The site on this Flavobacteriaceae DUF2007 domain-containing protein posed a problem of mixed chemistry. Its largely helical surface set isoleucines and a phenylalanine among charged and polar side chains, so a binder had to cover hydrophobic patches while satisfying the polar groups beside them.

Target sequence: MKDFEKIFEGSSIAAQQIVSILEENNIEPIIKDETESGRLAGFAPKIINNVQVFVHKNELDKGKAIVTSFEQENV

Starting antibody Fv: VH: QVQLQESGPGLVAPSQSLSITCTVSGFSLNLYGVNWVRQPPGKGLEWLGMISRNGNTGYNSALKSRLSISKDNSKSQVFLKMNSLHTDDTARYYCARLLGLALSYWGQGTTLTVSS VL: DIVLTQSPASLSASVGETVTITCRASGNIGDYLAWYQQKQGKSPQLLVYSAKLLADGVPSRFSGSGSGTQYSLKINSLQPEDFGSYYCQHFRKGRFTFGGGTKLEIK

A model of the two together, with the target as the first chain:
């Protein structure tokens, strides 16, 4: 986590699509999902749209370009 | 291996309609938008329009009244339709995948000739 | 709409030379600029995106630079396979714009 930067925060569906694109482009992301963490700890079943995607600093420029392209397709 | 391949009629008469299919492989249309670009003989590239991963479309404003782009994600196909063809629509037609606000992969293109 | 103006329209150069092609935008495009190479009879291929980032597999003799409204593609030590046409491109809010192209020919 120390050398990783957040490039996306949003719904689990959008985050999974971004993760799939990153992996197809040889970027291994780290995912933080507060919904899954709360579910495993036995908290409320409410699905929240707060999934965070991180990439290593060496991949940051490419990762940001991917996320920017993904978000701009939401015309 | 990412690939795009265009397939179209080759020769069409003026005033008729064009239908070109882009068949893709090595990626999902659920994840990437696809763009259509044409190139008249000896001339530059002209963007025609796009369809986003979510099915939203955008078109070149000069051509918008004649264009329609659609897709079938399960068949890995994107469709370009153009009505009311003129001889000026003679060109090589490409489909290309969007990533990073750029067209990362292109098909080989298909030539359309509009002639009587 | 953004207009992209490439210069020169054509250029003759020898193998081993260094060349620079420019792309001027009619307004600030925020580094949302790409460069393509098209060899005679072939499809365009992406070289550079986000003004400066090389696409996968593109040799390091290619480089993109610029900001705001002024962008350049530099090709160091030209190789025989580098001759062809070059296009800049901008994409914003579902609208693509291409430059008019630069034809790079062998001297």
């Amino acid at each position: 986590m120390k050398d990783f930067e957040k490039i996306f925060e949003g719904s689990s569906i959008a985050a999974q699509q971004i993760v799939s694109i990153l992996e197809e482009n040889n970027i291994e992301p780290i995912i933080k999902d507060e919904t899954e963490s709360g579910r495993l700890a036995g908290f409320a079943p409410k699905i929240i749209n707060n999934v965070q995607v991180f990439v290593h600093k060496n991949e940051l420029d490419k990762g940001k370009a991917i996320v920017t392209s993904f978000e701009q397709e939401n015309v | 291996q990412v690939q795009l391949q265009e397939s179209g009629p080759g020769l069409v008469a003026p005033s008729q309609s064009l239908s070109i299919t882009c068949t893709v492989s090595g990626f999902s249309l659920n994840l990437y938008g696809v763009n259509w670009v044409r190139q008249p003989p000896g001339k530059g590239l002209e963007w025609l329009g796009m369809i986003s991963r979510n099915g939203n479309t955008g078109y070149n404003s000069a051509l918008k009244s004649r264009l329609s782009i659609s897709k079938d994600n399960s068949k890995s196909q994107v469709f370009l339709k153009m009505n009311s063809l003129h001889t000026d629509d003679t060109a090589r037609y490409y489909c290309a995948r969007l990533l990073g606000l750029a067209l990362s992969y292109w098909g080989q293109g298909t030539t359309l000739t509009v002639s009587s | 709409d953004i207009v992209l103006t490439q210069s020169p329209a054509s250029l003759s150069a020898s193998v081993g030379e260094t060349v620079t092609i420019t792309c001027r935008a009619s307004g600030n495009i925020g580094d949302y600029l790409a460069w393509y190479q098209q060899k005679q009879g072939k499809s365009p291929q992406l070289l550079v995106y986000s003004a400066k980032l090389l696409a996968d597999g593109v040799p390091s003799r290619f480089s993109g630079s610029g900001s705001g409204t002024q962008y350049s593609l530099k090709i160091n030590s030209l190789q025989p396979e580098d001759f062809g046409s070059y296009y800049c491109q901008h994409f914003r809010k579902g609208r693509f714009t291409f430059g008019g192209g630069t034809k790079l020919e062998i001297k």

All structures and changes in binding described here came from computation, and none was checked by experiment. The prefixes H: and L: mark the binder's heavy and light chains, and unprefixed residues belong to the target. Numbering is sequential along each chain rather than by an antibody scheme.

## Variant 1: H:L98P

Proline replaced a CDR-H3 leucine that lay against E73. The predicted binding outlook was strongly negative relative to the starting design. No reliable pose emerged. Proline restricts the backbone and removes an amide hydrogen, so it may have distorted the loop as well as sacrificing the leucine's contact.

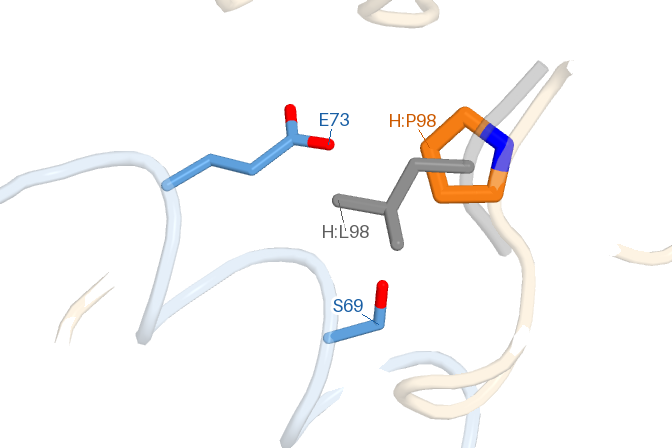
H:L98P near S69 and E73, with the old side chain gray, the new one orange and target residues blue. These views use one predicted model apiece and draw its polar contacts as dashes; the discussion ignores those that don't recur across predictions.

## Variant 2: H:L31Y

In CDR-H1, tyrosine replaced the leucine resting on Q17 and I21. My guess from the modelling was that H:L31Y weakened binding. The binder could not be placed with confidence, though an aromatic ring plausibly fitted this patch less well than a compact, branched side chain.

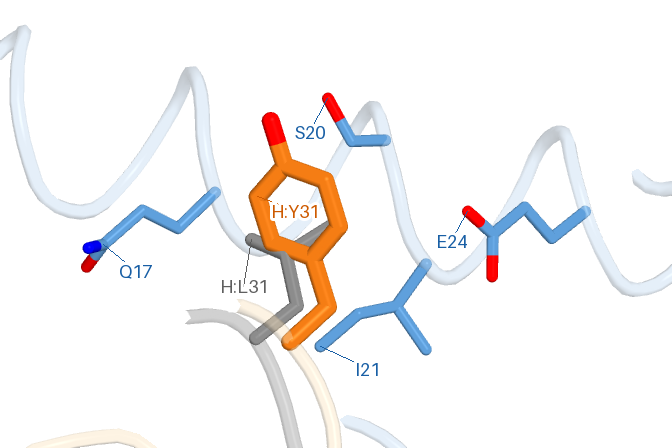
H:L31Y beside Q17, S20, I21 and E24.

## Variant 3: H:Y32E

The neighbouring tyrosine, which covered I21 and hydrogen-bonded to E24, became glutamate. This change was predicted to decrease the binder's affinity sharply. The bound geometry was uncertain, but glutamate would presumably have stripped the cover from I21 and brought a like charge toward E24.

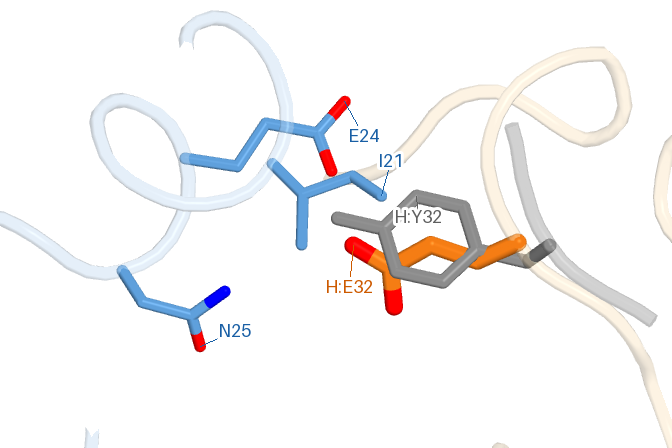
H:Y32E beside I21, E24 and N25.

## Variant 4: H:Y32L

Leucine was tried in place of the same tyrosine, the partner of I21 and E24. The computed binding outlook was negative, and no dependable pose resulted. Leucine is hydrophobic but has neither ring nor hydroxyl, which suggested that hydrophobicity alone was insufficient here.

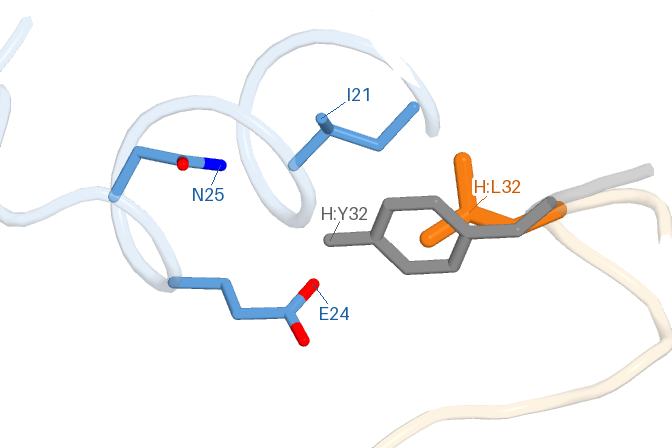
H:Y32L beside I21, E24 and N25.

## Variant 5: H:L101H

Histidine replaced a CDR-H3 leucine that lay across T68, S69 and Q72 and hydrogen-bonded to S69 through its backbone. My reading of the prediction was that H:L101H greatly weakened binding. The model settled on no convincing arrangement. A flat, polar ring may have been unable to follow the helix surface as leucine did.

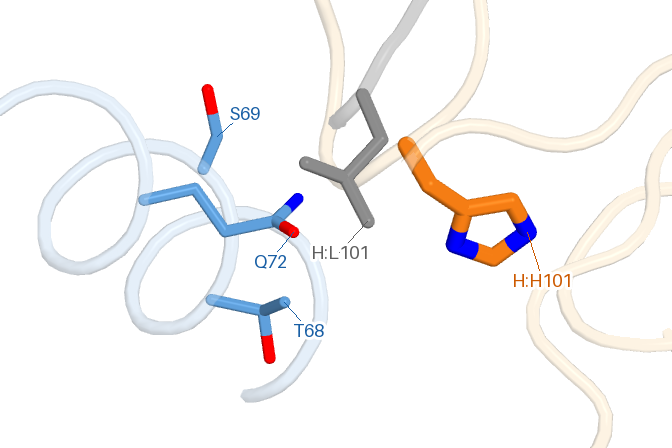
H:L101H with T68, S69 and Q72.

## Variant 6: H:N54G

This substitution removed a CDR-H2 side chain that hydrogen-bonded to N74. The change left the binder's predicted affinity about the same and was not kept. Glycine made no lasting target contact, so the hydrogen bond was probably worth little, as is common when water can take its place.

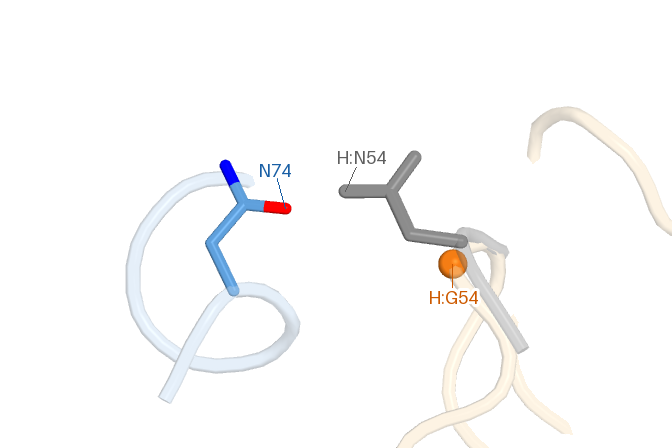
H:N54G near N74.

## Variant 7: H:G33D

Aspartate replaced the CDR-H1 glycine whose backbone hydrogen-bonded to E73. The modelled binding outlook was negative, leaving the starting design as the running best.

H:D33 held no steady contact with the target. H:S52 and H:N56 gained hydrogen bonds to E73, but H:R53 lost its backbone bond to that residue, and both H:R53 and H:N54 lost their bonds to N74. Added bulk and negative charge near E73 probably forced this less favorable network.

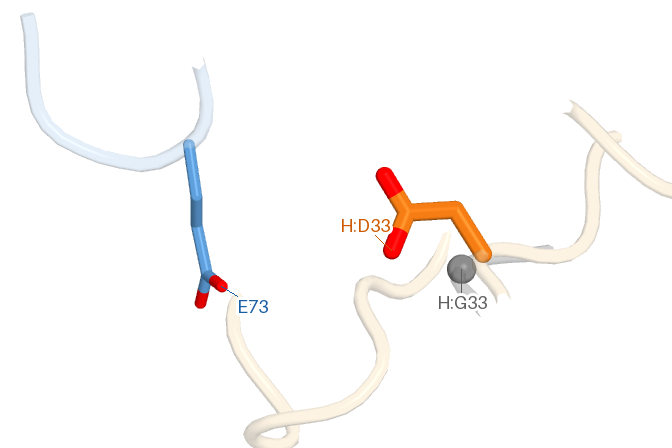
H:G33D near E73.

## Variant 8: H:S104D

A CDR-H3 serine with no persistent target contact became aspartate. My guess from the computation was that H:S104D strengthened binding, and this variant became the running best. The aspartate had no steady partner on the target either, so contacts did not explain the gain. An effect on loop shape or longer-range electrostatics was possible.

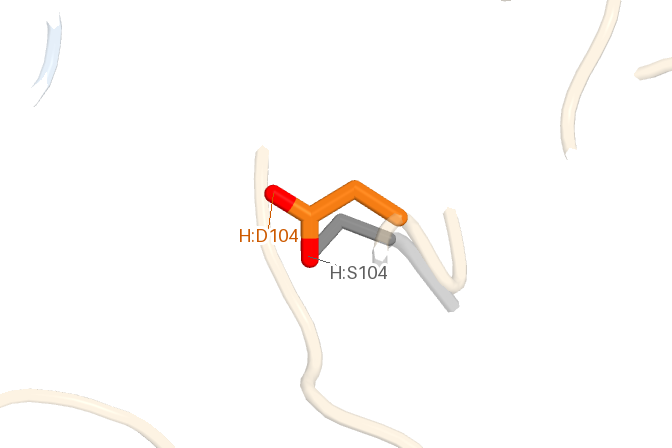
H:S104D, with no target residue close enough to be drawn.

## Variant 9: H:M50H

Histidine replaced a CDR-H2 methionine that did not consistently touch the target. The change increased the binder's predicted affinity and joined H:S104D in the running best. Histidine formed no stable target contact, and H:R53 lost its backbone hydrogen bond to E73. Neither observation accounted for the improvement, which may have arisen within the antibody.

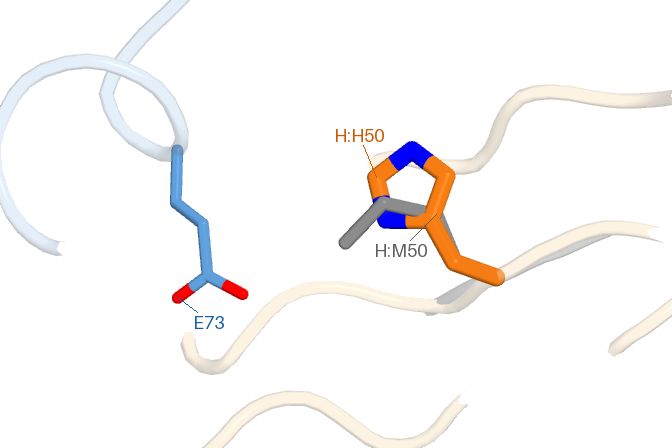
H:M50H shown with E73.

## Variant 10: H:G100S

Serine replaced the CDR-H3 glycine whose backbone hydrogen-bonded to S69. The predicted binding outlook was strongly negative, and no trustworthy pose was obtained. One possible cause was a hydroxyl pushed toward the nonpolar A65 and I66, where it would give up water without gaining a partner.

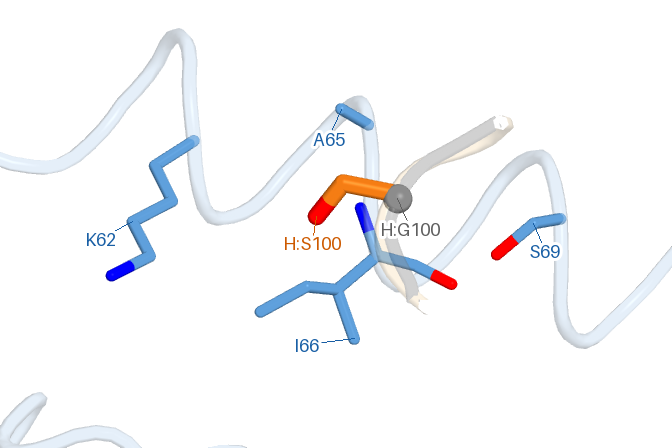
H:G100S laid onto the earlier design's pose, with K62, A65, I66 and S69.

## Variant 11: H:G100A

The same glycine, with its backbone bond to S69, was changed to alanine. I took the prediction to mean that H:G100A strengthened binding, and it entered the running best. The new methyl group nestled against A65 and I66, although the bond to S69 no longer appeared. Set beside serine, this suggested room for a small side chain, provided it was nonpolar.

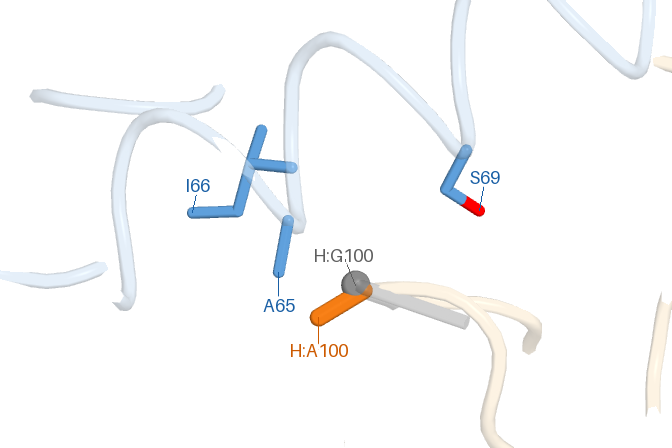
H:G100A with A65, I66 and S69.

## Variant 12: H:R53I

Isoleucine replaced a CDR-H2 arginine that leaned on F70, formed a salt bridge with E73, and hydrogen-bonded to N74 and the F70 backbone. The change did not appreciably alter the binder's computed affinity and was not carried forward.

Isoleucine kept only the packing against F70, while H:L31 gained contact with S20. Arginine's polar interactions may have done little more than repay the cost of shedding water.

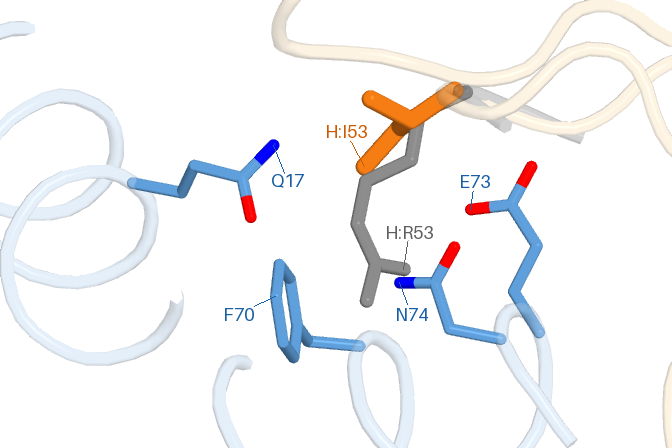
H:R53I with Q17, F70, E73 and N74.

## Variant 13: H:N56D

Aspartate replaced a CDR-H2 asparagine that merely grazed E73, N74 and V75. The modelled binding outlook was neutral, so the running best stood. Aspartate only brushed N74, and H:L31 again picked up S20. The position was probably too peripheral for the new charge to matter.

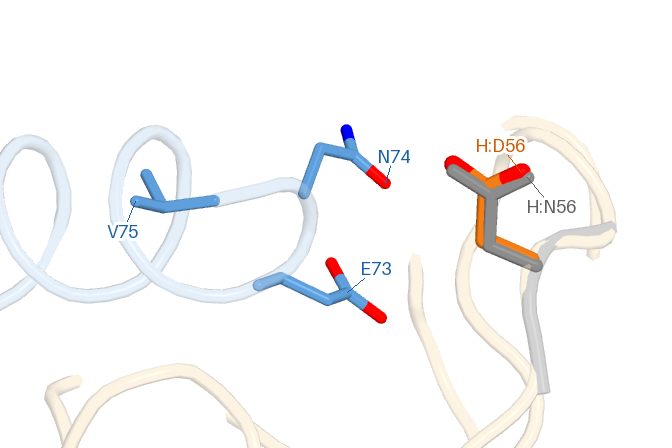
H:N56D near E73, N74 and V75.

## Variant 14: H:L31F

Phenylalanine replaced the CDR-H1 leucine on Q17 and I21. My guess from the model was that H:L31F weakened binding. The ring touched Q17 and S20 but no longer I21. Since tyrosine had also fared worse, aromatic size or shape seemed a likelier problem here than tyrosine's hydroxyl.

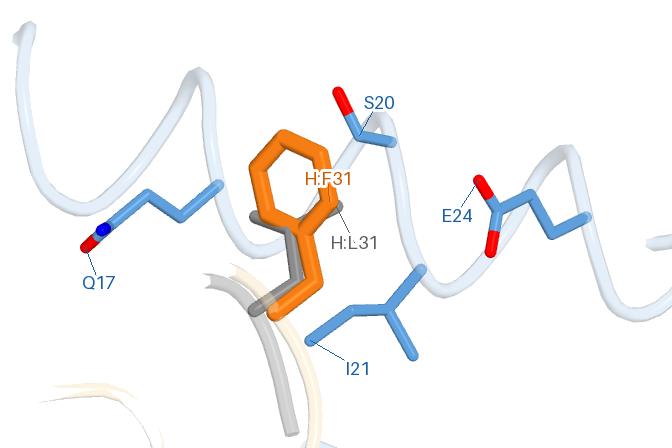
H:L31F beside Q17, S20, I21 and E24.

## Variant 15: H:L99H

Histidine replaced the CDR-H3 leucine that sat against I66. This change was expected to decrease the binder's affinity greatly. Histidine still reached I66 and added a hydrogen bond to N25, but H:A100 lost I66 and H:L31 traded I21 for S20. The new polar bond apparently could not repay the disturbed hydrophobic packing.

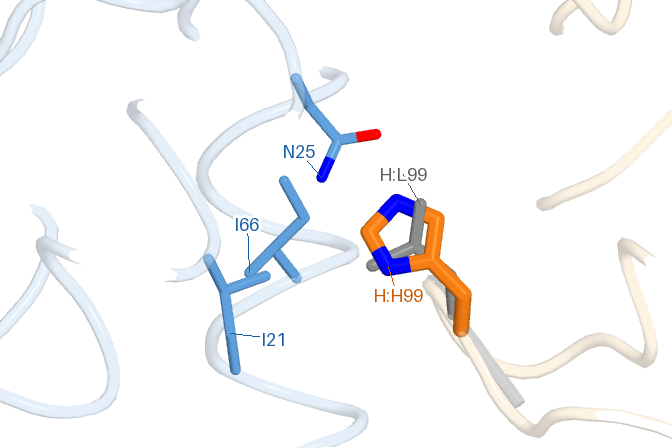
H:L99H with I21, N25 and I66.

## The final design and the site's preferences

The overall best carried H:M50H+H:G100A+H:S104D. It was predicted to bind far better than the starting design, with a confidently modelled interface.

Final sequence: VH: QVQLQESGPGLVAPSQSLSITCTVSGFSLNLYGVNWVRQPPGKGLEWLGHISRNGNTGYNSALKSRLSISKDNSKSQVFLKMNSLHTDDTARYYCARLLALALDYWGQGTTLTVSS VL: DIVLTQSPASLSASVGETVTITCRASGNIGDYLAWYQQKQGKSPQLLVYSAKLLADGVPSRFSGSGSGTQYSLKINSLQPEDFGSYYCQHFRKGRFTFGGGTKLEIK

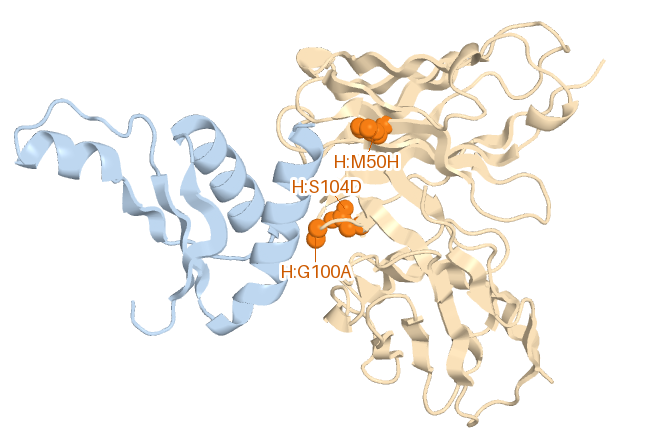
The whole final complex, with the target pale blue, the binder pale orange and the side chains of H:M50H+H:G100A+H:S104D as orange spheres.

The predictions favored an aliphatic CDR-H3 face along the target from A65 to E73: H:L98 against E73, H:L99 on I66, the small H:A100 on A65 and I66, and H:L101 over T68 and S69. In CDR-H1, they favored H:L31 on Q17 and I21, H:Y32 covering I21 while hydrogen-bonding to E24 and N25, and H:G33 offering its backbone to E73. H:H50 and H:D104 helped without steady target contacts.

The light chain added a salt bridge from L:D56 to K62 and aromatic packing from L:Y32, L:Y49 and L:F91, but its preferences went untested. H:R53, H:N54 and H:N56 each tolerated the substitution tried.

The predictions argued against aromatic rings in place of H:L31, glutamate or leucine for H:Y32, aspartate for H:G33 and proline for H:L98. They also strongly disfavored the polar side chains tried at heavy-chain positions 99 to 101, where a close nonpolar fit appeared to suit this target best.